# Changes to a minibinder against a YCII-related domain-containing protein

The target was a YCII-related domain-containing protein from Actinomycetes.

Target sequence: MLRVHYTGTEADSAPYTAAHVDYLRRHHADGTFLLSGQTVPSEDGGVIVACGVDRDTAEAIAAQDPFVVAGVARYEITTVAAGRAHPGLADILAARSTTRA

Starting binder: SEEEEEEEEEETEEERKEALMTSYSAIFEKLAKNNMLDSKEVKYIHANPFAQLGISDAELDRILKRNGGKLSAKEFKALLRKVLASQ

Computed backbone of the complex, before any changes:
Amino acid sequence: MLRVHYTGTEADSAPYTAAHVDYLRRHHADGTFLLSGQTVPSEDGGVIVACGVDRDTAEAIAAQDPFVVAGVARYEITTVAAGRAHPGLADILAARSTTRA
Amino acid sequence: SEEEEEEEEEETEEERKEALMTSYSAIFEKLAKNNMLDSKEVKYIHANPFAQLGISDAELDRILKRNGGKLSAKEFKALLRKVLASQ
């Protein structure tokens, strides 16, 4: 799980939003990001559910976020062992676990 | 209404590319010193946005060498426009 925090205000990120959305779109397309969204309320930042990558790779991916490059956001990364999941999500998670022994 | 749909779709793509130009230009301004990015800064940006836009490391190195190891805001925007147009 990638928890995204604004370093200042949400409004500080506005100039970089198009690049940030483009970054999210690419990682959704490659299957690394299963979900991305703003918190409610949106001022609290965002959440990304990533899968199929180890911690070092997740850190590298997070550092590539245009929000991080611009210094308007920071990531907090939590590695989660999937215990229970909705059957549809479980199938997706199983398909993505090819890199683990 | 076909023309409106085509203009709407083309306008959306044009809007997306313009928004990307604006966003990456703002990142340049955030990182640049004296309106210049040095080779380390350009490679940092390249690892994040330009690698995904289809420029190889070798092509970027050639551009930097030709420009004395730095890019101005104008040179960066010109490069970015060229890359986005090829998409």
């Amino acid at each position: 799980m990638l928890r995204v925090h604004y370093t200042g205000t949400e409004a500080d990120s506005a100039p970089y939003t198009a690049a940030h959305v483009d970054y999210l779109r690419r990682h959704h397309a490659d299957g690394t990001f299963l979900l991305s969204g703003q918190t409610v309320p949106s001022e609290d930042g965002g959440v990304i559910v990533a899968c199929g990558v180890d911690r070092d790779t997740a850190e590298a991916i997070a550092a590539q976020d245009p929000f991080v490059v611009a210094g308007v956001a920071r990531y907090e990364i939590t590695t989660v062992a999937a215990g229970r999941a909705h059957p549809g999500l479980a199938d997706i998670l199983a398909a993505r676990s090819t890199t683990r022994a | 209404s076909e023309e409106e749909e085509e203009e709407e779709e083309e306008e959306t793509e044009e809007e997306r590319k313009e928004a990307l130009m604006t966003s990456y230009s703002a990142i340049f301004e955030k990182l640049a010193k004296n309106n210049m990015l040095d080779s380390k800064e350009v490679k940092y940006i390249h690892a994040n946005p330009f690698a995904q836009l289809g420029i190889s490391d070798a092509e970027l190195d050639r551009i930097l060498k030709r420009n004395g190891g730095k890019l101005s805001a104008k040179e960066f925007k010109a490069l970015l426009r060229k890359v986005l147009a090829s998409q």

All structures and outcomes here were computed, and none was measured in an experiment.

1. Once E8V was in the sequence, predicted affinity was essentially unchanged, and the starting design remained the running best. Binder E8, early in helix 1, had no consistent contact with the target, so there was probably little to lose by replacing its acid with a small hydrophobic group. The valine variant could not be placed on the target with confidence.

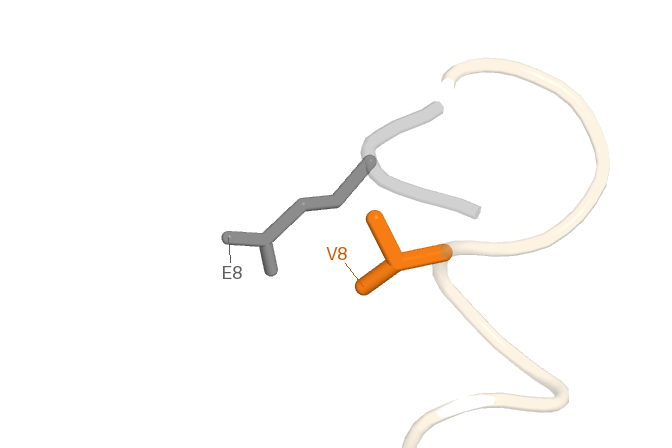
E8V overlaid on the earlier pose, with the old side chain gray and the new one orange; target residues, blue in these close-ups, are too distant to appear here. Only one of the repeated predictions is pictured each time, with dashes for its possible hydrogen bonds; the text goes by what most predictions agree on, which may be fewer bonds.

2. The binder bearing A19P was predicted to stick to the target worse than the running best. Binder A19, in helix 1, only grazed target A18, and the proline variant had no reliable docking. Proline lacks the amide hydrogen needed in the middle of a helix, so it may have distorted the stretch that presents L20 and S23 to the target.

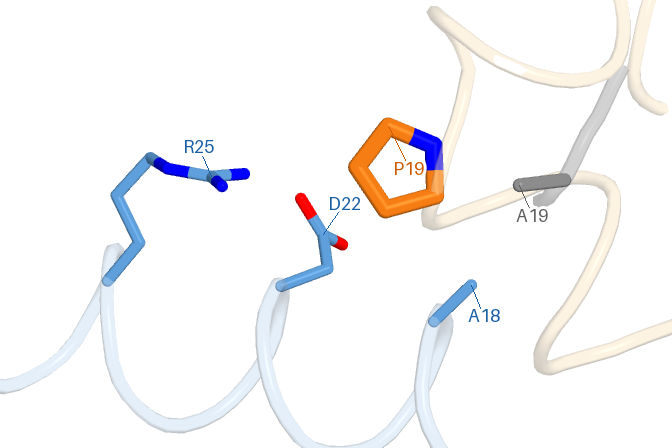
A19P overlaid on the earlier pose, with target A18, D22 and R25.

3. The T22S variant, built from the running best, was computed to be neither clearly stronger nor weaker, and was not kept. Binder T22, in helix 1, brushed target P15, while serine made no persistent contact. The threonine methyl apparently contributed little.

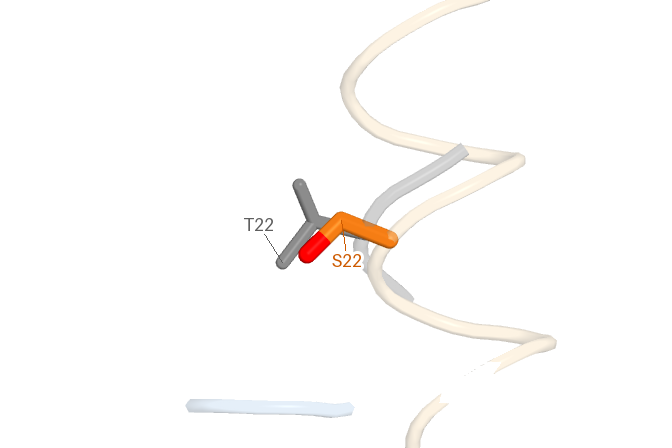
T22S, with no target residue near enough to be drawn.

4. The binder bearing R16V was modelled as engaging the target less tightly than the running best did. Binder R16, in helix 1, lay near target R25, so removing its charge might have relieved a repulsion. However, the acidic target D22 was also nearby, and valine can neither pair with it nor support a helix as well as arginine. These were only possible reasons, since the variant's placement was uncertain.

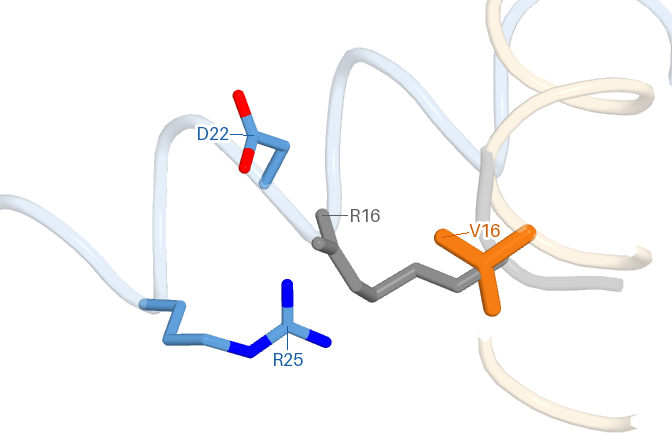
R16V overlaid on the earlier pose, with target D22 and R25.

5. The predicted consequence of L20K was weakened binding. Binder L20, in helix 1, rested against target A18 and D22, and with lysine no dependable pose emerged. An amine could in principle pair with D22, but the result suggested that the compact, nonpolar surface of leucine suited this spot better.

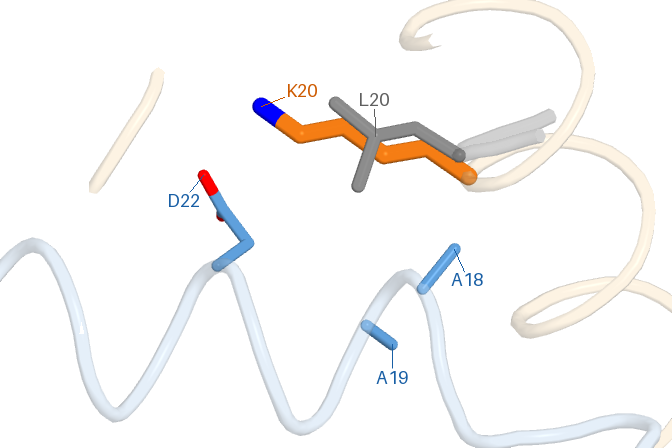
L20K overlaid on the earlier pose, with target A18, A19 and D22.

6. With R16K in the sequence, predicted affinity was lower. Lysine preserved the positive charge that binder R16 held near target R25, yet this variant also lacked a trustworthy pose. Taken with R16V, that pointed to something particular to arginine, perhaps its reach or the broad hydrogen-bonding edge of its guanidinium group.

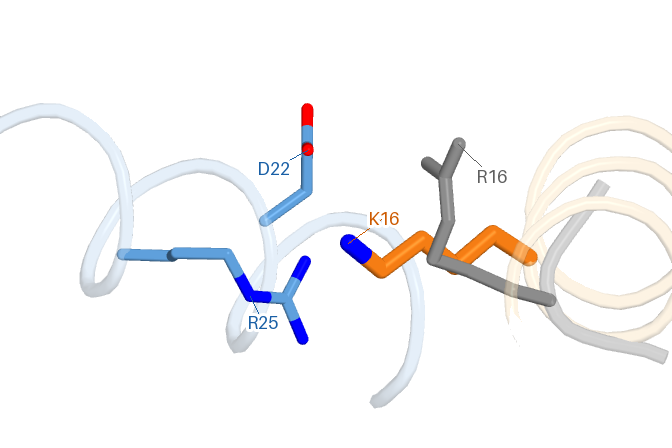
R16K overlaid on the earlier pose, with target D22 and R25.

7. The binder bearing N48F was expected to hold the target less well than the running best. Binder N48, in helix 2, made glancing contact with target R26 and Q64. A phenyl ring may have been too bulky or too nonpolar beside those residues, although the variant's docking was too uncertain to show a clash.

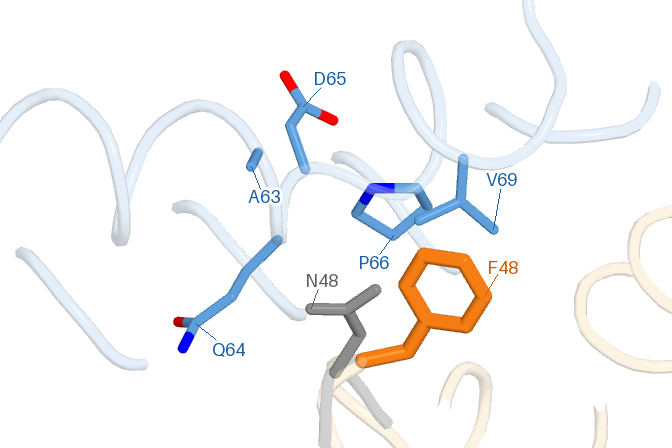
N48F overlaid on the earlier pose, with target A63, Q64, D65, P66 and V69.

8. The P49L variant was predicted to be by far the stronger binder, and it became the running best. Binder P49, in helix 2, only skimmed target R26. Leucine had no lasting target contact, and binder Q52 lost its packing against R26, so the contacts did not explain the gain. One possibility was that restoring a backbone amide hydrogen let helix 2 settle into a more favorable shape.

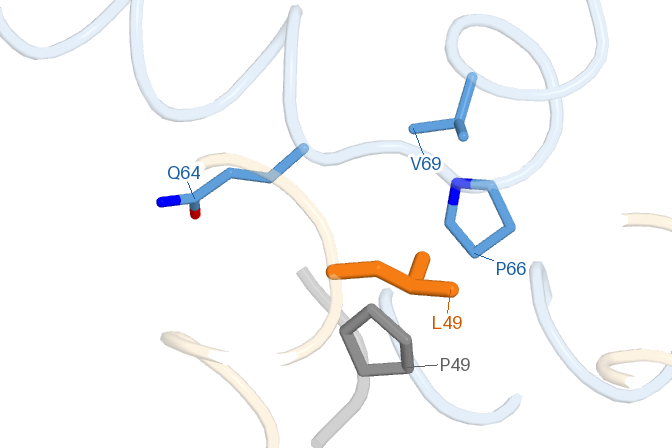
P49L, with target Q64, P66 and V69.

9. The binder bearing S23V was modelled as engaging the target far less tightly than the running best, which now carried L49. Binder S23, in helix 1, hydrogen-bonded to the backbone of target P15, Y16 and A19 and nestled against A18 and A19. Valine has no hydroxyl and adds a branch where the chains approach closely. Either could have accounted for the loss, and the variant could not be docked reliably.

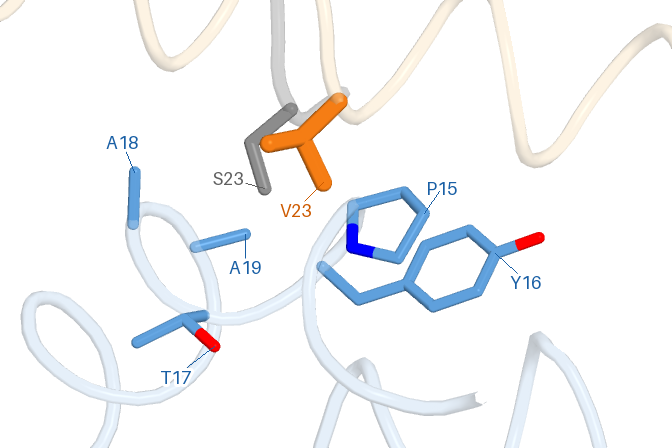
S23V, with target P15, Y16, T17, A18 and A19.

10. The computed consequence of L31E was weaker binding. Binder L31, in helix 1, lightly touched target V69, and glutamate lightly touched V69 and A70. The contacts hardly differed, but a carboxylate finds no partner in those nonpolar side chains, which plausibly made it costly there.

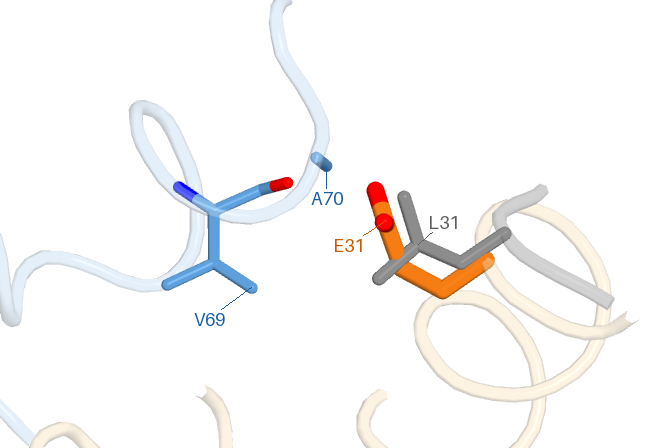
L31E, with target V69 and A70.

11. Once S23R was in the sequence, predicted affinity was much lower. The close fit of binder S23 against the backbone of target P15, Y16 and A19 gave way to an unresolved binding mode. Arginine can donate hydrogen bonds, but is far larger than serine. Together with S23V, this suggested a site that needs a side chain both small and polar.

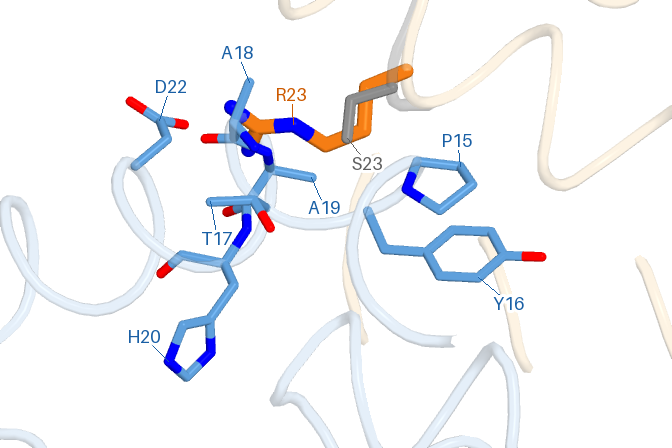
S23R overlaid on the earlier pose, with target P15 through H20 and D22.

12. The binder bearing L31I was predicted to stick about as well as the running best, so leucine stayed. Isoleucine made the same light contact with target V69. Set beside L31E, this implied that nonpolar character mattered more at binder position 31 than exact shape.

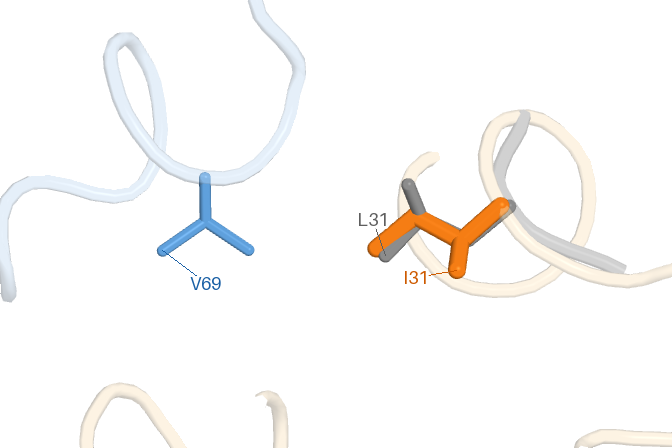
L31I, with target V69.

13. The Q52K variant was computed to be a much weaker binder than the running best. Binder Q52, in helix 2, hydrogen-bonded to target R26 and to the backbone of Q64, and also packed against Q64. Lysine retained only a faint contact with R26, and binder Y24 lost its hydrogen bond to target D22. A positive charge beside R26, combined with the lost contact with Q64, was a likely cause.

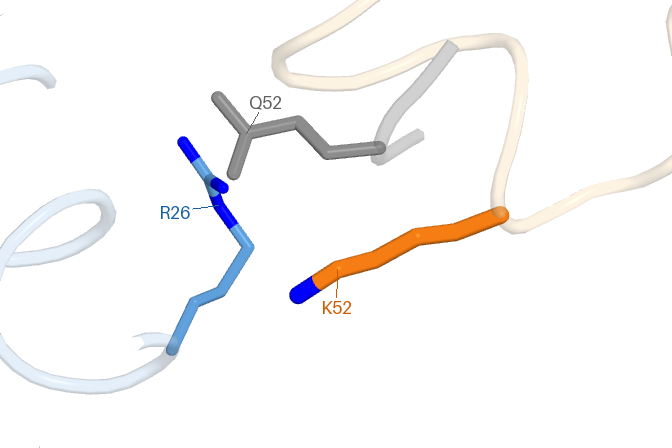
Q52K, with the old binder overlaid on the new pose and target R26 drawn.

14. The binder bearing L53Q was expected to engage the target less tightly than the running best did. Binder L53, in helix 2, sat at the fringe of target D22 and R26, whereas glutamine kept no regular contact. Binder Q52 lost its hydrogen bond to R26, and binder S23 traded the backbone of target Y16 for that of A18. Leucine may have helped to seat the helices despite its slight direct contact.

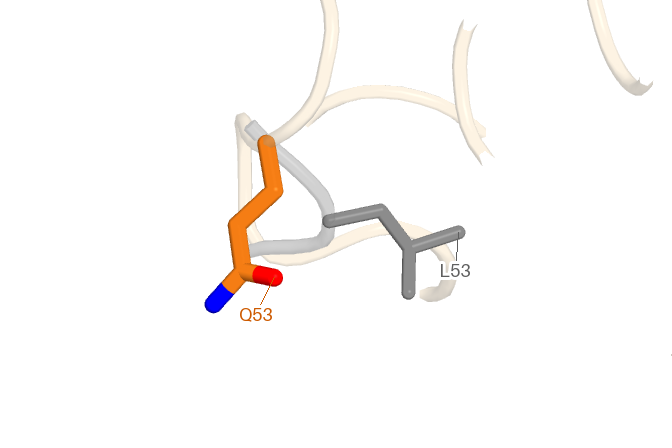
L53Q, with the old binder overlaid on the new pose and no target residue close enough to draw.

15. The modelled consequence of Y44L was weakened binding. Binder Y44, in helix 2, lay against target V69, while the shorter leucine only grazed A63 and V69. The hydrogen bond from binder Y24 to target D22 also disappeared. The aromatic ring probably supplied reach and a broad packing face that hydrophobicity alone could not replace.

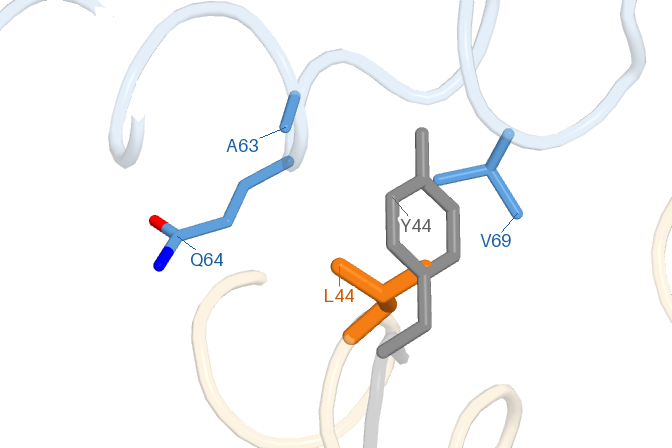
Y44L, with the old binder overlaid on the new pose and target A63, Q64 and V69 drawn.

16. Once Q52P was in the sequence, predicted affinity was far higher, and this candidate became the running best. Proline gave up the hydrogen bonds that binder Q52 had made to target R26 and the Q64 backbone, but still packed against Q64. Binder S23 switched from the backbone of target Y16 to that of A18, and binder Y24 lost its bond to target D22. These shifts did not readily explain the gain. Unlike lysine, proline stayed against Q64 without bringing a positive charge to R26, and its rigidity may have steadied the local backbone.

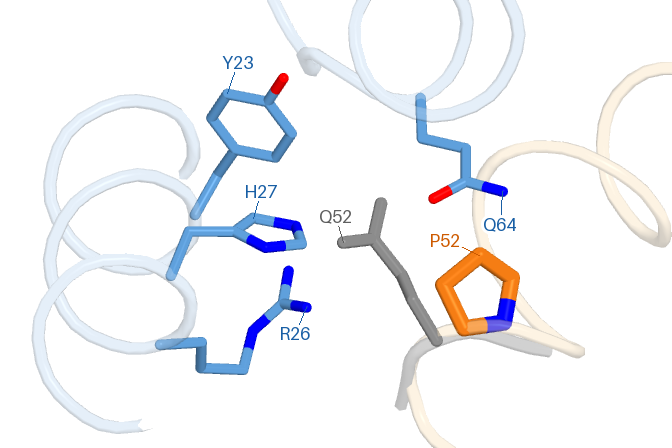
Q52P, with target Y23, R26, H27 and Q64.

The best design overall carried P49L/Q52P. It was predicted to bind far better than the starting design, and its interface was modelled with confidence.

Final binder: SEEEEEEEEEETEEERKEALMTSYSAIFEKLAKNNMLDSKEVKYIHANLFAPLGISDAELDRILKRNGGKLSAKEFKALLRKVLASQ

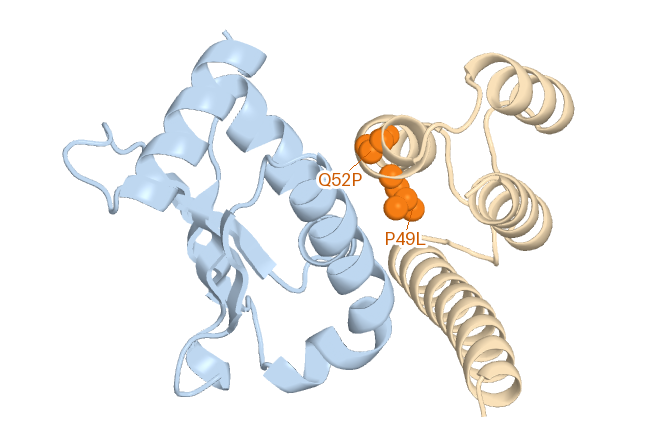
The whole final complex, with the target pale blue, the binder pale orange and the side chains that differ from the start as orange spheres.

On binder helix 1, the predictions favored a small hydroxyl side chain at position 23, where serine hydrogen-bonded to the backbone of target P15, A18 and A19 in the final model. They favored leucine at 20, against target A18 and D22, and arginine at 16, which formed a salt bridge with D22 despite lying near R25. Leucine and isoleucine served about equally at 31. Other contacts came from positions that were never varied: binder Y24 on target A19, binder A26 and I27 on target Y16, I27 also on target P66, and binder K30 on target A70.

On helix 2, the predictions favored tyrosine at 44, which packed on target V69 and hydrogen-bonded to the V68 backbone. They also favored the modestly sized N48 against target A63 and Q64, a compact, uncharged proline at 52 against Q64, and leucine at 53 against target R26. Leucine was preferred to proline at 49, possibly for the binder's own conformation.

Above all, the predictions argued against larger side chains at binder position 23 and a positive charge at 52. They also disfavored proline at 19, valine or lysine at 16, lysine at 20, an acid at 31, leucine at 44, a bulky ring at 48 and glutamine at 53.